# Fitting a helical minibinder to the ParE toxin

A protein surface that mixes exposed hydrophobic side chains with charged ones poses two problems at once: a binder must shield the first from water while leaving the second solvated or paired. The target here, the ParE toxin of the type II toxin-antitoxin system parDE from Olivibacter, offered such a site, with largely aliphatic and aromatic strands bordered by polar loops and helices.

Target sequence: MRSIKLLERAEKELYASAEWYEEQQKGLSGKFVKRISATLNSVKNSPLLFPIRTGDDIRFAPVKVFPFVIIYWFDQPNDTVYVISIFHTSMAPNYPNKG

Starting binder, 93 residues: MSREELFFLEAMIILPFVDLLEKEGVDRKATEEFKKFIKEVLENPEKYDKKLEKKFWKEGYKFVEKLEKLKKKGKLASRIIKKLKRFLKKEMQ

Structure prediction before any mutation:
């Protein structure tokens, strides 16, 4: 069965962002976590669905409603998704073309 | 995204793979040293210049080449080393 693992940075980013959203509005962290969970489920079910954005196999899955992308690597021989970062898109909303 | 922003994004992406290599027990001293360098770069963005960027890619590539020469590596570690080498070689050039 396919495994999905949040690496340490992604896990810390998730908790920090959820905490920040709750400080902004009561109940907002719950909405945020639900959107993150929905995207993680999509990645787990269809890890090749989202486009490669950098390196040969690093993929970005956009999170609906909230300004985040899930940056991940699918290690196909091990059938494992490694979630590298839950990245706020204000830092890099558009990855530039290399040409 | 600026060249500087792209560099920091790519450094941020590399760090978790180095963490995975550390957990796999592959040359812990070299892994800890490169991990420390990556963290220092990420924590001090005001010190960015093209010289630091060149040094980062060069040191990263040296690190991966050292690990690639190890006789005994797990399958996951080997796949990560191979992927990092391609990543770092492309950026070094």
């Amino acid at each position: 069965m396919r495994s999905i693992k949040l690496l340490e940075r992604a896990e810390k980013e998730l908790y920090a962002s959820a905490e920040w959203y709750e400080e902004q509005q009561k109940g907002l962290s719950g909405k945020f976590v639900k959107r993150i969970s929905a995207t993680l489920n999509s990645v787990k079910n269809s890890p090749l669905l989202f486009p490669i954005r950098t390196g040969d196999d690093i993929r970005f899955a956009p999170v609906k409603v909230f300004p985040f992308v899930i940056i991940y690597w699918f290690d196909q021989p091990n059938d494992t998704v490694y979630v590298i970062s839950i990245f706020h898109t204000s830092m890099a909303p558009n990855y530039p073309n290399k040409g | 995204m600026s060249r500087e922003e792209l560099f920091f994004l790519e450094a941020m992406i590399i760090l978790p793979f180095v963490d995975l290599l550390e957990k796999e027990g592959v040359d812990r001293k070299a892994t800890e040293e490169f991990k420390k360098f990556i963290k220092e770069v990420l924590e001090n963005p005001e010190k960015y210049d093209k010289k630091l960027e060149k040094k980062f890619w060069k040191e990263g590539y040296k690190f991966v080449e050292k690990l690639e020469k190890l006789k005994k590596k797990g399958k996951l570690a080997s796949r990560i080393i191979k992927k990092l080498k391609r990543f770092l070689k492309k950026e070094m050039q």

None of these binders was made or assayed, and every structure and outcome was computed.

In the starting model, the binder's helix 1 lay across the target's strands, while helix 4 met the target around Trp73 and the loop containing Gly55. Each variant was compared with the parent sequence, meaning the best design up to that point.

## Helix 4 charges and the middle of helix 1

L6R+R86L was predicted to make the binder bind worse. Binder position 6, in helix 1, had no steady target contact as either leucine or arginine. In helix 4, Arg86 had grazed the target's Asp56, and leucine gave up that contact. Removing a positive charge near an acidic loop may have mattered, but neither edit was tried alone. Both were dropped.

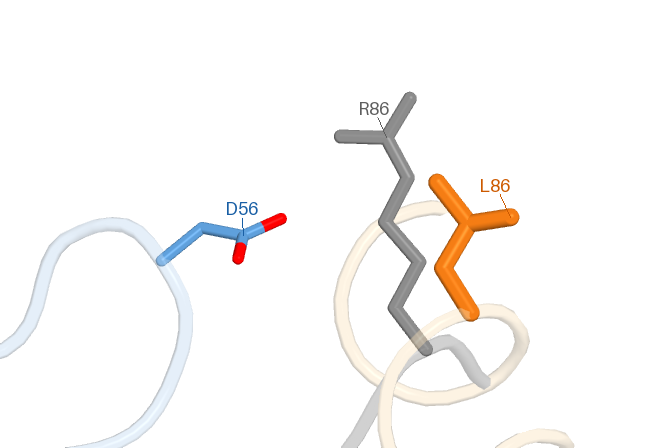
R86L beside target Asp56, with the old side chain in gray, the new one in orange and the target in blue. The close-ups each come from a single predicted structure, whose polar contacts are dashed; the discussion ignores those that don't recur across predictions.

The modelled grip of the M12F variant neither tightened nor loosened. Met12, in binder helix 1, rested against target Arg9, Ser85 and Phe87, and phenylalanine kept the same partners. Elsewhere, binder Leu9 lost contact with target Phe87, and binder Asp19 no longer sat near the similarly charged target Glu8. The ring apparently fitted without adding anything overall, and methionine stayed.

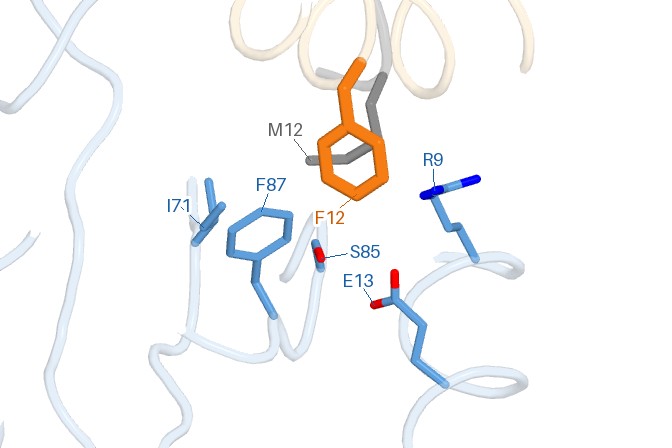
M12F among target Arg9, Glu13, Ile71, Ser85 and Phe87.

The R79M+E91Q variant was predicted to bind far less strongly than the parent sequence. In binder helix 4, Arg79 had lain against target Asp75 and Pro77 and formed a salt bridge with the aspartate, whereas Glu91 had no steady partner. The variant could not be placed reliably on the target and was discarded. Since methionine is uncharged, loss of the salt bridge is the likelier cause, although the paired edits leave this unproven.

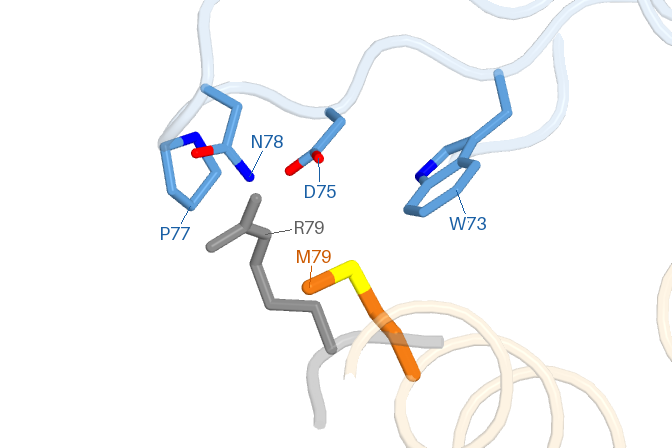
R79M with target Trp73, Asp75, Pro77 and Asn78.

M12W neither helped nor hurt computed binding. Tryptophan kept methionine's partners, reached target Ile71 and Tyr95, and made a backbone hydrogen bond with target Arg9. The binder shifted, bringing its Phe8 onto target Tyr95 and its Arg86 into a salt bridge with target Asp57, while its Leu9 left target Phe87. The rearrangement may have offset the new contacts, and the edit was not kept.

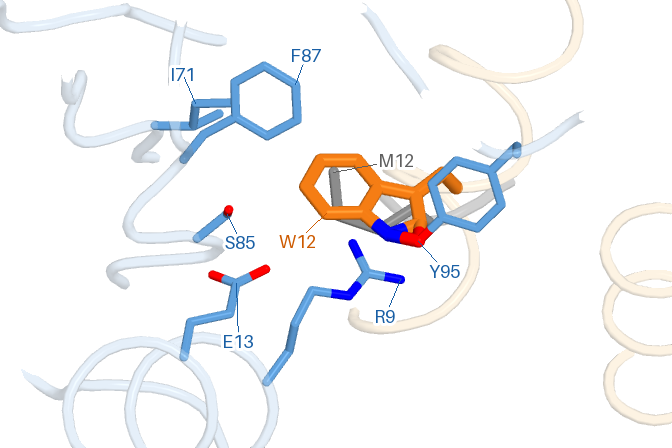
M12W with target residues including Arg9, Ile71, Phe87 and Tyr95.

F17G made predicted binding far worse. Phe17, in binder helix 1, had nestled among target Ile58, Trp73 and Ile84, and without it no dependable model of the complex emerged. Glycine has no side chain to cover this hydrophobic patch, and its flexibility also tends to destabilize helices. Either effect could account for the result, and Phe17 was retained.

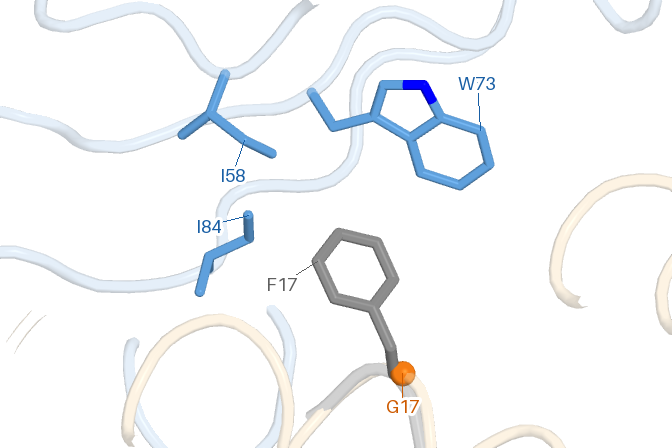
F17G facing target Ile58, Trp73 and Ile84.

## Around target Tyr82 and Arg9

With L76V, the computed grip on the target stayed about the same. Leu76, in binder helix 4, had leaned on target Trp73 and Tyr82, while the shorter valine only brushed Asp75, Asn78 and Tyr82. Close packing at this position therefore seemed dispensable. The parent sequence kept leucine.

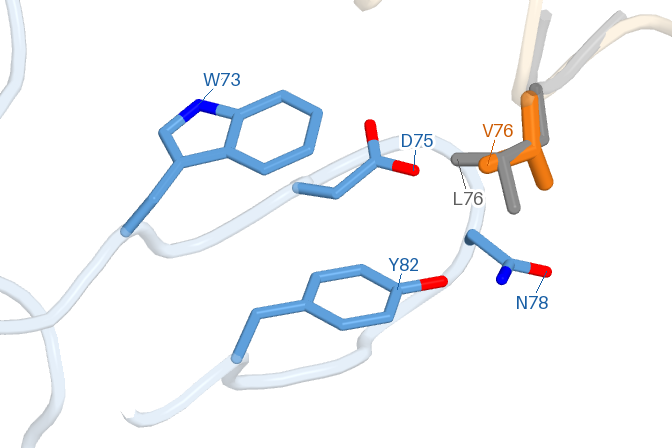
L76V near target Trp73, Asp75, Asn78 and Tyr82.

The M12H variant appeared, in the model, to bind about as strongly as the parent sequence. Histidine lay against target Arg9 and Phe87 and formed hydrogen bonds with Arg9, Glu13 and Ser85. Polar groups must give up bonds to water before bonding to each other, which may explain why these brought no net gain. Met12 remained.

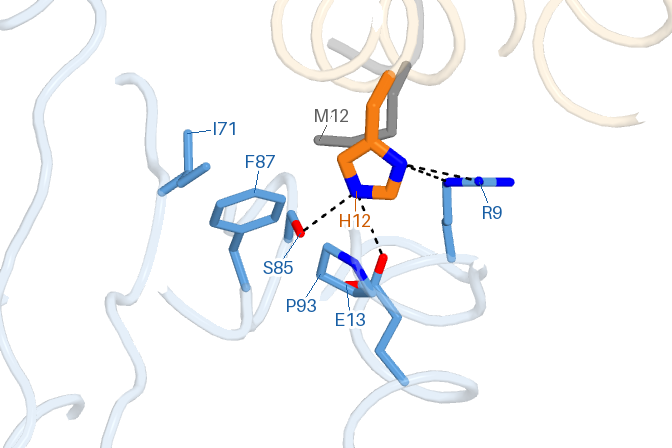
M12H with target residues including Arg9, Glu13, Ser85 and Phe87.

Binding was next computed for L76Y+F87I, which hurt it. In binder helix 4, Tyr76 kept leucine's contact with target Tyr82 but lost Trp73, and Ile87 only skimmed target Gly55, where phenylalanine had packed. The binder also shifted. Because valine at 76 had lost Trp73 without penalty, suspicion falls on the missing ring at 87 or on tyrosine's bulk, but the variant could not separate them. Neither edit was kept.

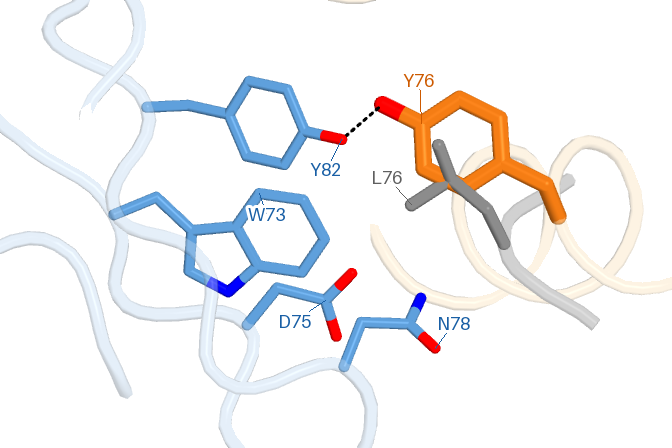
L76Y beside target Trp73, Asp75, Asn78 and Tyr82.

## Helix 3 and the face over the target's strands

K50L was predicted to make the binder bind better. Position 50, in binder helix 3, had no steady target contact before or after, so the contacts do not explain the gain. An effect of leucine on the binder's own fold is possible but speculative. K50L entered the parent sequence.

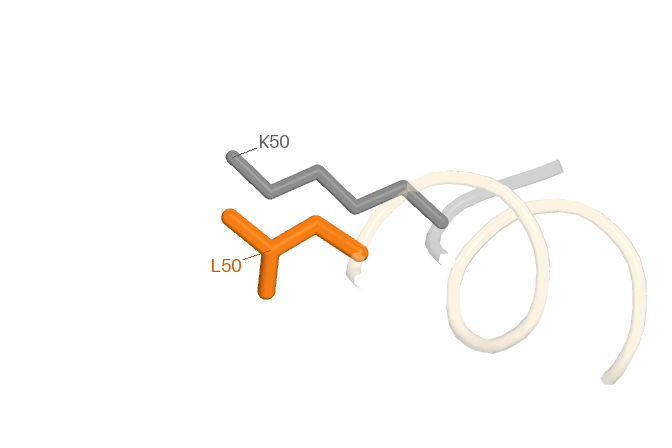
K50L, with no target residue close enough to be drawn.

The predicted grip of the L9N variant loosened sharply. Leu9, in binder helix 1, had sat against target Phe60 and Phe87, and with asparagine there was no trustworthy bound arrangement. A polar amide is probably a poor substitute for leucine against aromatic rings, which offer little to replace its hydrogen bonds to water. The edit was rejected.

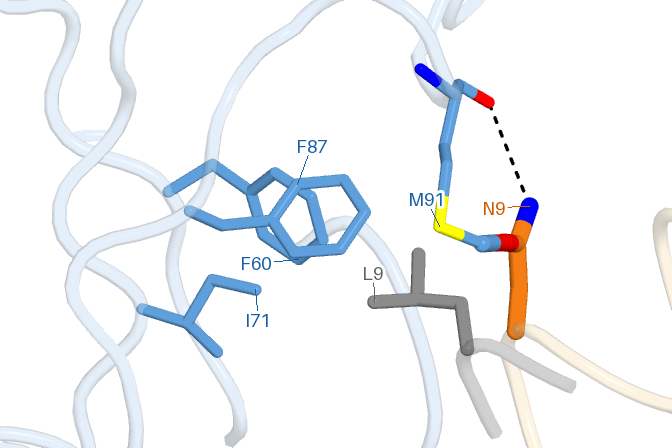
L9N among target Phe60, Ile71, Phe87 and Met91.

The F17W+L76N variant was expected to bind less strongly than the parent sequence. Binder Trp17 still met target Ile58 and Trp73 but lost Ile84, and binder Asn76 traded packing against target Trp73 and Tyr82 for a faint touch on Asn78. The binder moved, forming some new contacts but losing its Glu10 hydrogen bond to target Thr54 and its Leu9 contact with target Phe60. The larger ring may have displaced helix 1, though asparagine could share the blame. Both edits were set aside.

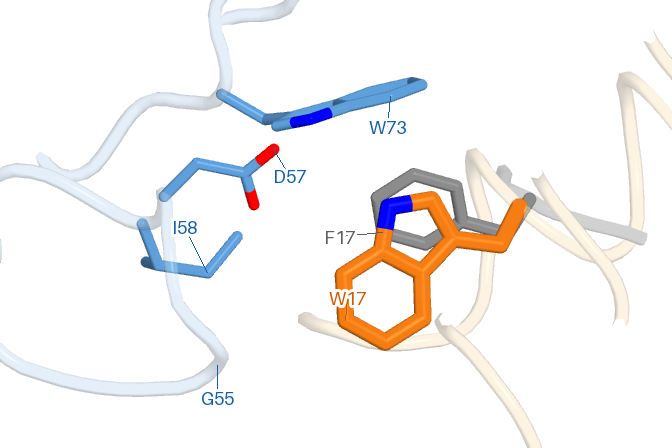
F17W, with the old binder laid onto the new pose, near target Gly55, Asp57, Ile58 and Trp73.

I13L+L76F neither improved nor impaired modelled binding. In binder helix 1, Leu13 covered target Ile71 and Ile84 as isoleucine had, while in helix 4, Phe76 kept target Trp73 and Tyr82 and added Asp75. Binder Phe8 reached target Pro93, but binder Met12 and Pro16 lost target Ser85 and Arg9, respectively. Both edits preserved hydrophobic character, which plausibly made the pair tolerable. The parent sequence was unchanged.

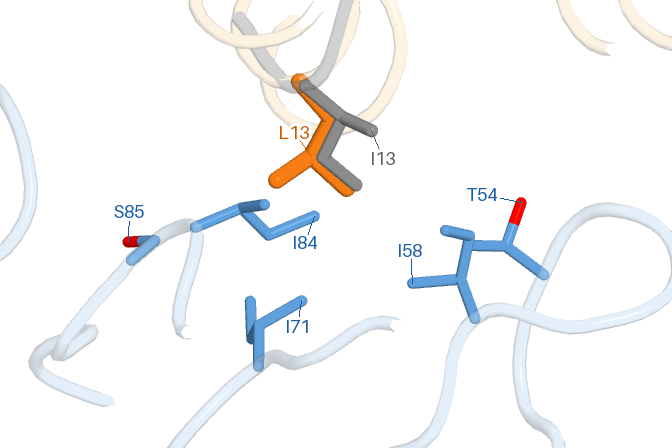
I13L with target Thr54, Ile58, Ile71, Ile84 and Ser85.

## The periphery and the target's Gly55 loop

E5Y made no appreciable difference to predicted binding. Glu5, near the start of binder helix 1, had just reached target Ala92. Tyrosine settled against target Phe87 and Pro93 and hydrogen-bonded to the backbone of Met91. Binder Leu9 also gained target Pro93, but binder Ile13 lost target Ile84, so gains at the edge may have been paid for in the centre. The edit was not carried forward.

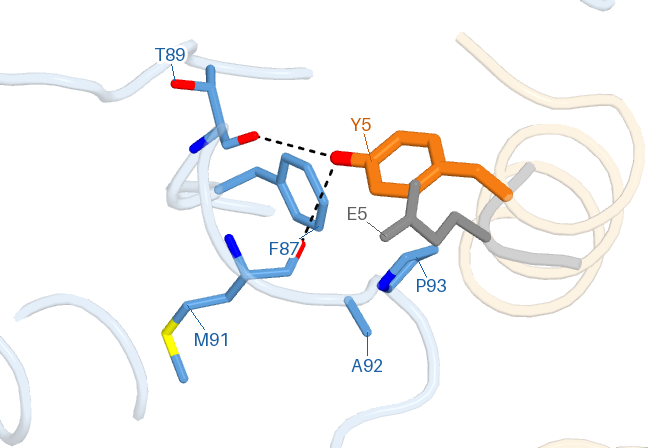
E5Y beside target Phe87, Thr89, Met91, Ala92 and Pro93.

The modelled grip of the F87W variant tightened. In binder helix 4, Phe87 had rested on target Gly55, and tryptophan extended that contact to Ile58, although binder Pro16 lost target Arg9. Glycine leaves a loop's backbone accessible to a flat ring, and the broader indole probably covered it more fully. F87W joined K50L in the parent sequence.

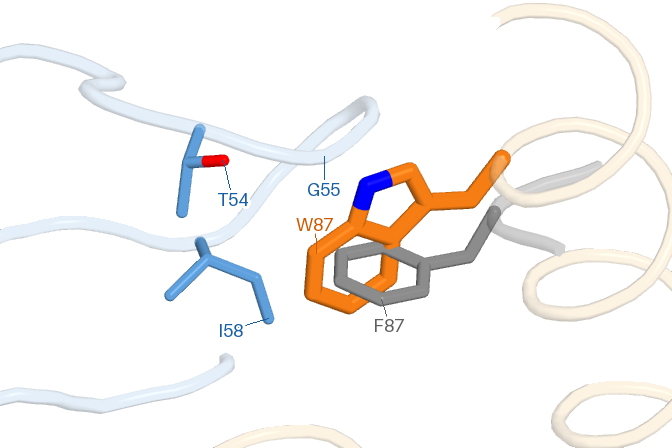
F87W against target Thr54, Gly55 and Ile58.

The K39R variant was predicted to bind about as strongly as the parent sequence. Neither side chain at this position in binder helix 2 made steady contact with the target, and the charge was conserved, so the interface presumably felt little change. Lys39 stayed.

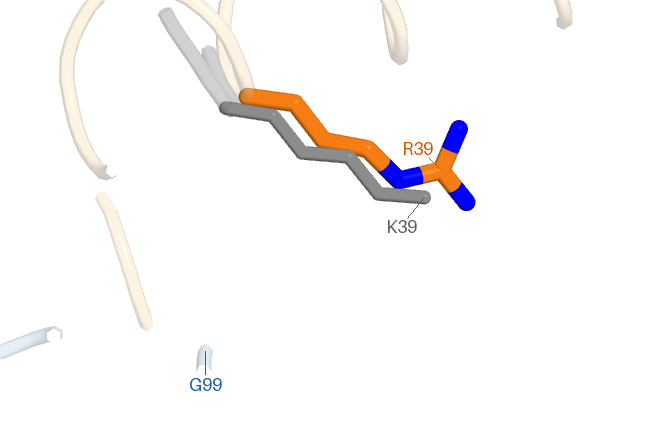
K39R with target Gly99.

When binding was computed for K23S, the edit neither helped nor hurt. Lys23, in binder helix 1, had formed a salt bridge with target Glu8, which serine could not replace. However, binder Asp19 also ceased to sit near that glutamate. A lost attraction and a relieved repulsion may have cancelled, or the bridge may have been worth little. Lysine was retained.

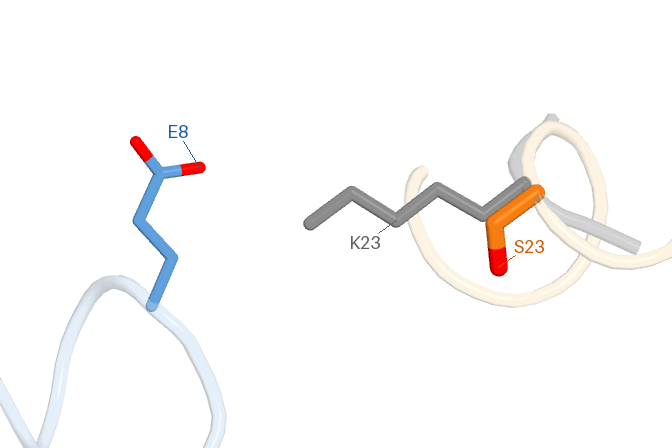
K23S near target Glu8.

L6W+P16S made the binder bind better in the prediction. In helix 1, Leu6 had lacked a steady partner, whereas Trp6 lay against target Arg53, Thr54 and Phe60. Binder Pro16 had packed against target Ile84, while serine only grazed Leu7, Arg9 and Ile84. Binder Leu9 also gained target Ile71. The indole may have buried more surface, and replacing proline may have restored a backbone hydrogen bond within the helix, but neither edit can be credited alone. Both were carried forward.

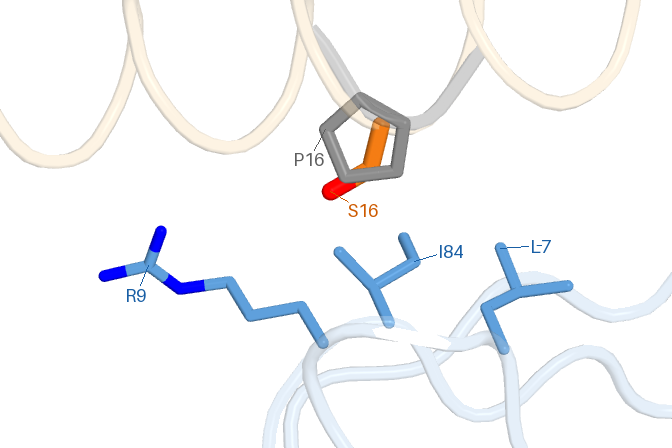
P16S with target Leu7, Arg9 and Ile84.

## The interface as a whole

The best design overall carried L6W+P16S+K50L+F87W. It was predicted to bind far better than the starting design, with a confidently modelled interface.

Final sequence: MSREEWFFLEAMIILSFVDLLEKEGVDRKATEEFKKFIKEVLENPEKYDLKLEKKFWKEGYKFVEKLEKLKKKGKLASRIIKKLKRWLKKEMQ

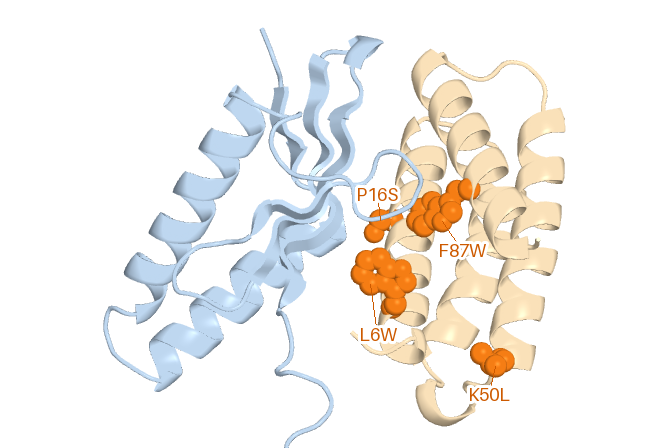
The final complex, with the target in pale blue, the binder in pale orange and the side chains that differ from the start as orange spheres.

The predictions favor a hydrophobic stripe on binder helix 1 over the target's strands: Leu9 against Phe60, Ile71 and Phe87, an aliphatic residue at 13 against Ile71 and Ile84, and Phe17 among Ile58, Trp73 and Ile84. They also favor broad aromatic rings on the target's Arg53 to Gly55 stretch, supplied by binder Trp87 and Trp6, the latter tested only alongside Ser16. Away from the interface, they prefer leucine to lysine at binder position 50, for reasons unknown.

On helix 4, the models favor positive side chains facing the target's aspartates. In the final complex, binder Arg79 paired with Asp75, Lys83 with Asp57, and Arg86 and Lys90 with Asp56. There was more freedom at binder positions 5, 12, 23 and 39, and position 76 accepted valine or, alongside I13L, phenylalanine.

The predictions argue most strongly against asparagine at binder position 9 and glycine at 17. With less certainty, since these edits came in pairs, they also discourage removing the charge at 79 or 86, enlarging the ring at 17, or giving up the ring at 87.